User: The target is a nuclear transport factor 2 family protein from Hymenobacteraceae, or possibly one domain of it.

Target sequence: MRHFLLFLTLAVLSFTASAQTKKAAPASQDAKAVEAAVVKFFDGMRQSDSTLSKSVLAPGARLQSVAMGKDGVVQLRETPMQKFIEMVGQKHEKMLDEGIWNVQVHLDGDFATLWCDYALYVGDTFSHCGVDAFQLYRSQDGWKIFSITDTRRKEGCDMKAAQASKAKK

Starting minibinder, 69 residues: MTKEEELKKLLFYYIFIEVFIVDNMSKEELKKTIKEFEKSIDNFDTDDPELKEDIEWLKKEFEIELKNK

Modelled complex:
Amino acid sequence: MRHFLLFLTLAVLSFTASAQTKKAAPASQDAKAVEAAVVKFFDGMRQSDSTLSKSVLAPGARLQSVAMGKDGVVQLRETPMQKFIEMVGQKHEKMLDEGIWNVQVHLDGDFATLWCDYALYVGDTFSHCGVDAFQLYRSQDGWKIFSITDTRRKEGCDMKAAQASKAKK
Amino acid sequence: MTKEEELKKLLFYYIFIEVFIVDNMSKEELKKTIKEFEKSIDNFDTDDPELKEDIEWLKKEFEIELKNK
């Protein structure tokens, strides 16, 4: 019976909060977010949901195609993105199924590119294959696509990969 | 449905063909499609600048597609 004051050796708990520099998420997380934006664009096409596809587009996003005709002349063509998105939202008898593989993402801060192989099926009918090239930027609302350019061909396609890329029923 | 609504639906049908279907068409199928398109739009007279722009875009793109066949 008698309280002696404990010598509180105040170990100063140095809260070394690891103030890791608030660098952006690891590159793999950014690459996944970029790919998710592109996948969401194609999910909107499959679902006939123009709002979903538009949700990952920057204002003024461009949709272009590079293709060679039978005369050997290479042409750059543009589809007005607004018309494309309006058409996606129309009722279609057959699903617009664009599948991708061999995805490569490159990042420089708030800018990204995504390069992939693709095949388009309209319902179960193979339409064409090629390469998709995307340019994206990091907005306040996530990654947004501001450019889509494709190539188109019916020959030289990896038909096994194309078939495997189709949406599951 | 108004004539403008009919024309807009017609143009969306041909935009869909140009964007998604034309790659599976033969040259002869495409020639027939272009003739049907041109005949169909002759039934309409519009001052809507957006619809006029769509018509001219389709004419241009179909001509390019036919050359590529």

What is the site like?

Model: The binder's first and third helices meet a hydrophobic patch formed by target M45, F84, M87, L96 and L120, with charged R77, K83, E86 and R152 nearby. All structures and binding effects here are computed from modelled interfaces, not measured.

User: The starting design is our first reference. Binder K69 makes a backbone hydrogen bond to target K70. Is K69R a predicted upgrade?

Model: No, it's a downgrade. The candidate has no reliable pose, and a backbone contact hardly explains why this conservative substitution matters.

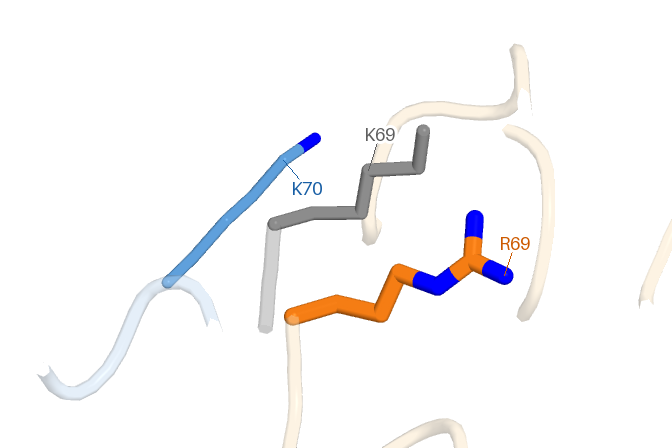
K69R beside target K70, with the old side chain gray, the new one orange and the target blue. Dashes in these pictures mark polar contacts in a single prediction; the text goes by what most predictions agree on, which may be fewer bonds.

User: Binder F16 rests on target M87, H92 and L96, while binder E61 forms a salt bridge with target R77. Does F16V+E61D strengthen predicted binding?

Model: No, it gets much weaker, and the pose is uncertain. Both side chains shorten and may fall short of their partners, but their effects can't be separated.

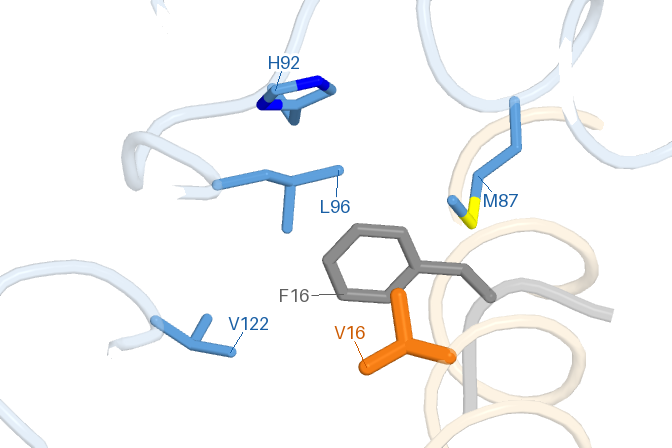
F16V with target M87, H92, L96 and V122.

User: Binder I21 touches target V122. Where does I21V land in the predictions?

Model: On par with the reference. Valine keeps no steady contact, suggesting that touching V122 contributes little.

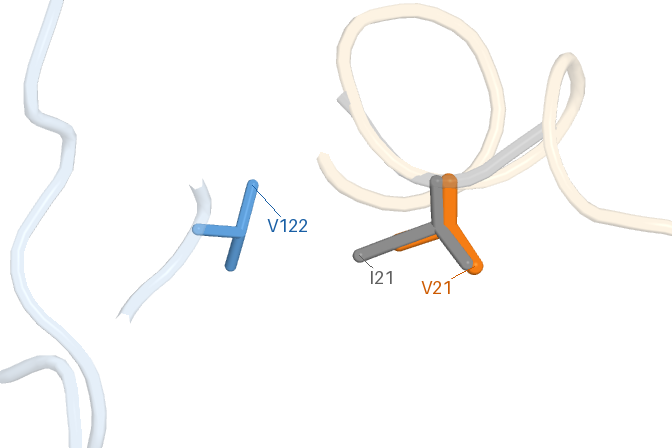
I21V with target V122.

User: Is E61K, which replaces an acid paired with target R77, expected to bind less or more avidly?

Model: Less avidly, with no dependable pose. Lysine probably turns attraction to the arginine into repulsion.

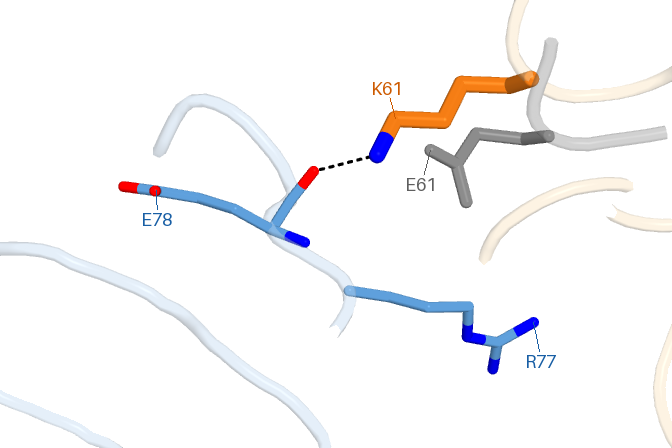
E61K with target R77 and E78.

User: Binder F20 nestles against target M45, F84, M87, L96 and L120. Any predicted benefit from F20W?

Model: None, it's a liability. No convincing pose emerges, perhaps because the larger ring doesn't fit this pocket.

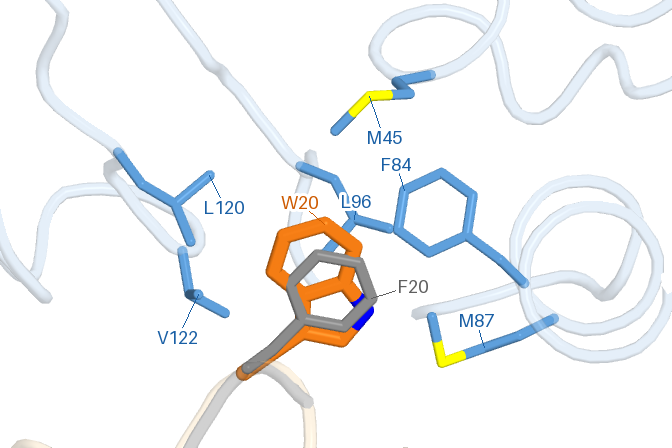
F20W among target M45, F84, M87, L96 and L120.

User: Binder N24 hydrogen-bonds to target K154 and the backbone of target F126. How would you describe the predicted impact of N24V?

Model: Negative, most likely. Valine lies against target R152, R153 and K154, but its side chain cannot hydrogen-bond, which may explain the cost. Binder E50 also loses its salt bridge to target K83.

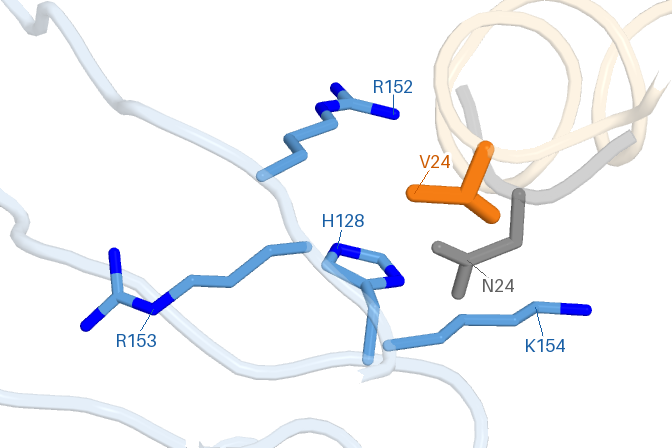
N24V near target R152, R153 and K154, with the old binder laid onto the new pose.

User: Binder E65 leans on target R77 and forms a salt bridge with it. Is E65Q a modelled upgrade?

Model: No, it's a sideways move. Glutamine only grazes R77. Binder E18 and E61 also pair with that arginine, so this bridge may be redundant.

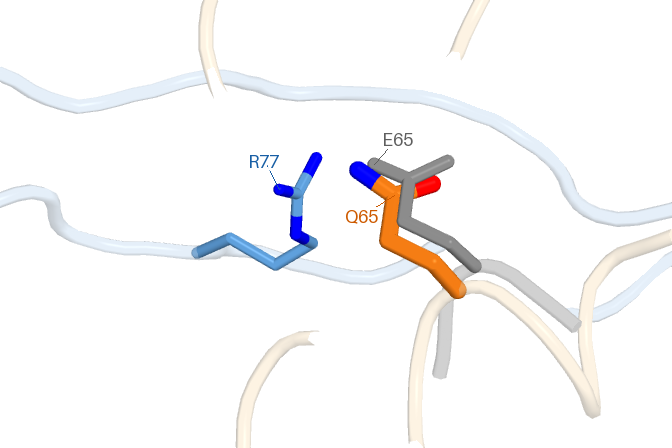
E65Q with target R77.

User: Back to the ring in the target's hydrophobic pocket: does F20L strengthen predicted binding?

Model: No, it gets weaker. Leucine keeps target M87, L96 and L120 but loses M45 and F84. With tryptophan also faring worse, the pocket seems sized for phenylalanine.

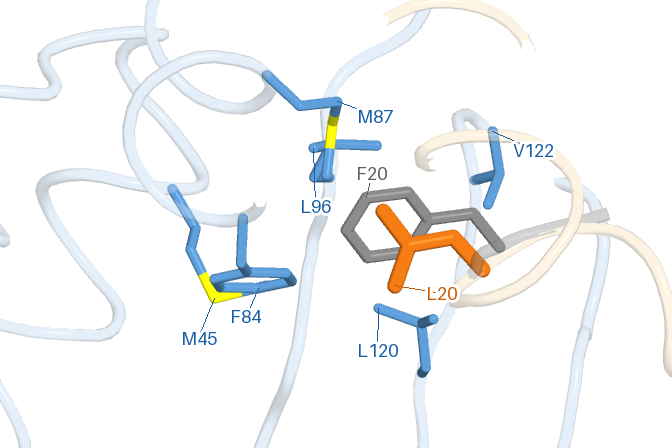
F20L among target M45, F84, M87, L96 and L120.

User: Binder F12 contacts target E86 and Q90, and binder F16 covers target M87, H92 and L96. Where is F12T+F16N predicted to land?

Model: On par. Threonine meets target M87 and Q90, while asparagine just brushes M87 and H92. Neither ring appears indispensable, though one substitution could be offsetting the other.

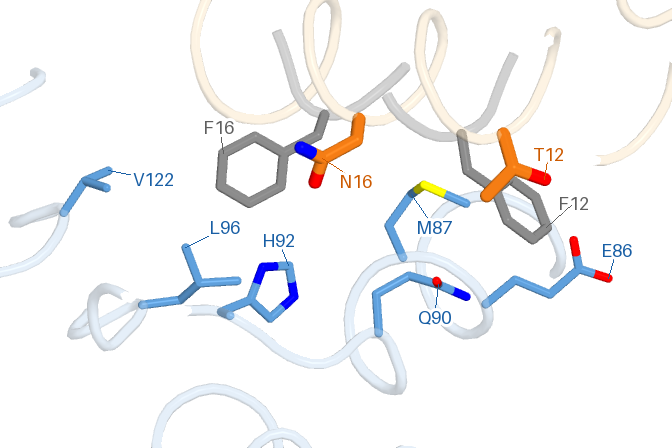
F12T+F16N near target E86, M87, Q90, H92 and L96.

User: Binder D54 sits against target K83 in a salt bridge. Should D54T bind less or more avidly?

Model: More avidly, by prediction, so it becomes the reference. Threonine touches and hydrogen-bonds to K83, whose salt bridge passes to binder E53 as binder E50 lets go. Binder F12 and I15 also gain contact with target M87, so the benefit may come from better seating overall.

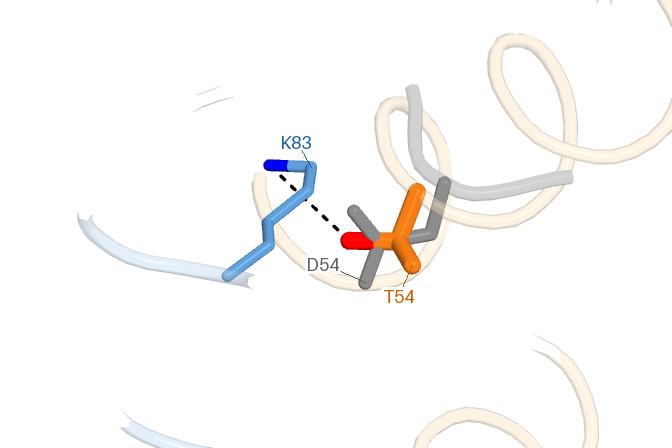
D54T with target K83.

User: Binder D23 forms a salt bridge with target R152. Any predicted benefit from adding D23P?

Model: None, it's a major liability. Proline only rests on target H128. It removes the charge and, lacking a backbone NH, probably disturbs the helix as well.

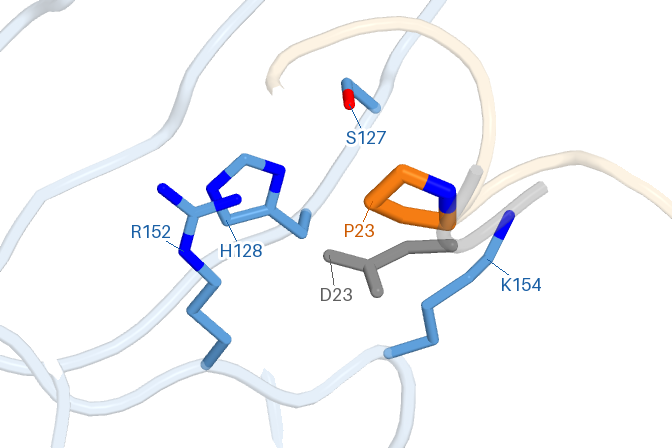
D23P near target S127, H128, R152 and K154.

User: Binder I64 lies against target R77. What is the expected impact of I64F?

Model: Positive, most likely, and it joins D54T in the reference. Phenylalanine keeps R77 and reaches target A67 and Q75. The broad ring plausibly covers this strand surface better, and aromatic rings pair well with arginine.

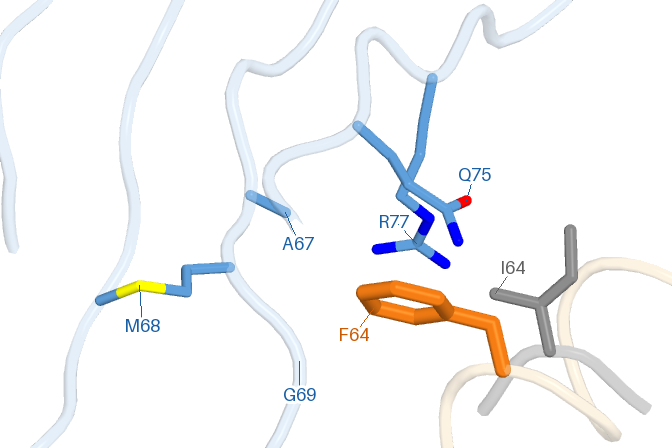
I64F with target A67, Q75 and R77.

User: In this reference, binder E50 bridges to target K83 again, close to the like-charged target E86. Binder F64 covers target A67, Q75 and R77. Is E50R+F64K a predicted upgrade?

Model: No, it's a steep downgrade. Arginine pairs with E86, but lysine finds no lasting contact. Losing the ring and placing positive charges near K83 and R77 could each contribute.

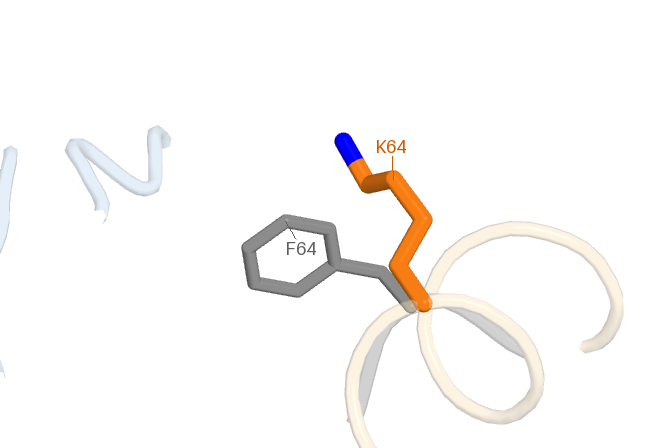
F64K, with the old binder laid onto the new pose and no target residue close enough to draw.

User: Binder F20 still fills the pocket, touching target M45 and F84. With D54T+I64F in place, does F20L strengthen predicted binding?

Model: No, it gets much weaker. Leucine again misses M45 and F84, despite keeping the backbone hydrogen bond to target S127. Gains elsewhere apparently can't make up for an underfilled pocket.

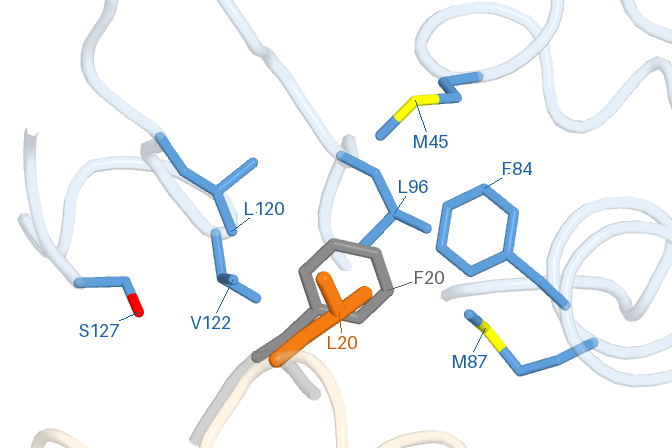
F20L among target M45, F84, M87, L96, L120 and S127.

User: Binder F16 contacts target M87, H92 and L96, and binder E50 pairs with target K83. Where does F16D+E50K land in the predictions?

Model: Far below the reference, without a trustworthy pose. Neutral asparagine at 16 was tolerated alongside F12T, but a charge may suit that largely nonpolar surface less. Lysine at 50 may also repel K83, so the cause remains open.

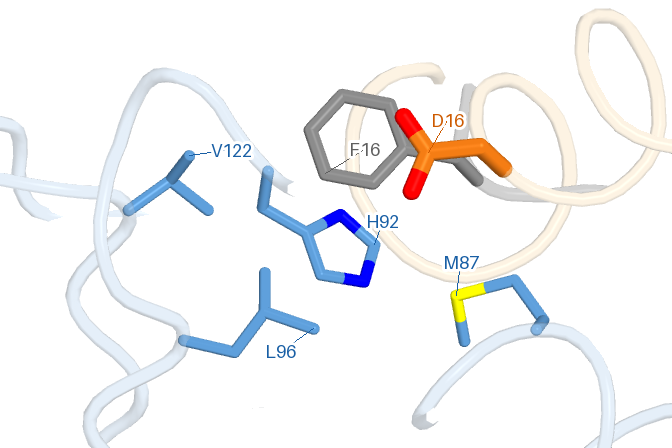
F16D with target M87, H92, L96 and V122.

User: Binder F12 now touches target E86, M87 and Q90, while binder E50 bridges to target K83 near E86. Is F12L+E50D expected to bind less or more avidly?

Model: More avidly, so both substitutions carry forward. Leucine keeps the ring's partners, aspartate keeps the K83 bridge without crowding E86, and binder K8 gains a salt bridge to E86. Reduced repulsion may help, but neither substitution can be credited alone.

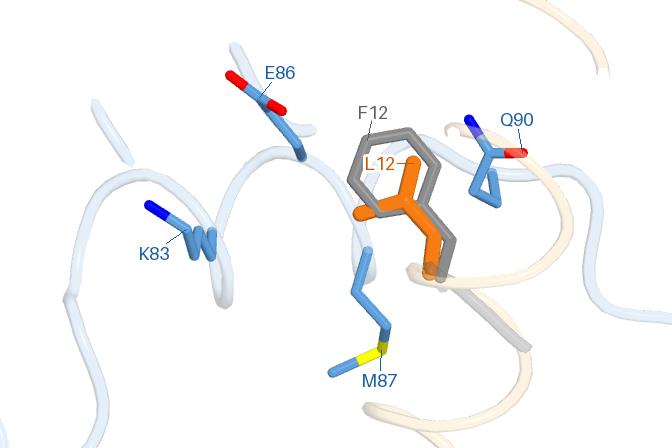
F12L near target K83, E86, M87 and Q90.

User: Which design is best overall?

Model: The one carrying F12L+E50D+D54T+I64F. It is predicted to bind far better than the start, with a confidently modelled interface.

Its sequence: MTKEEELKKLLLYYIFIEVFIVDNMSKEELKKTIKEFEKSIDNFDTDDPDLKETIEWLKKEFEFELKNK

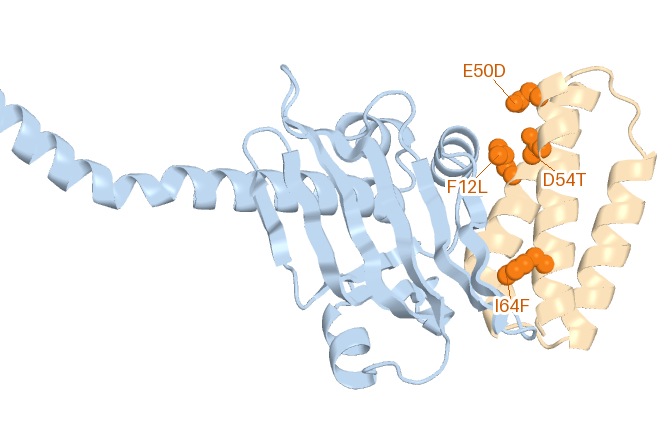
The final complex, with the target pale blue, the binder pale orange and the substituted side chains as orange spheres.

User: What does this target want from a binder?

Model: The predictions favor phenylalanine at binder position 20, filling the pocket around target M45 and F84, and another at 64, spread over target A67, Q75 and R77. Around these, they favor an acid at binder 23 for target R152, a hydrogen-bonding side chain at 24 for target F126 and K154, and glutamate at 61 for target R77.

Near target K83 and E86, they favor threonine at binder 54 and, as a pair, leucine at 12 with aspartate at 50. Binder positions 21 and 65 tolerate the conservative substitutions tried, and 16 can lose its ring in at least one combination.

They disfavor tryptophan or leucine at binder 20, proline at 23, valine at 24, lysine at 61 and, for unclear reasons, arginine at 69. Positive charge at 50 or 64 and aspartate at 16 also look risky, though that evidence comes only from paired substitutions.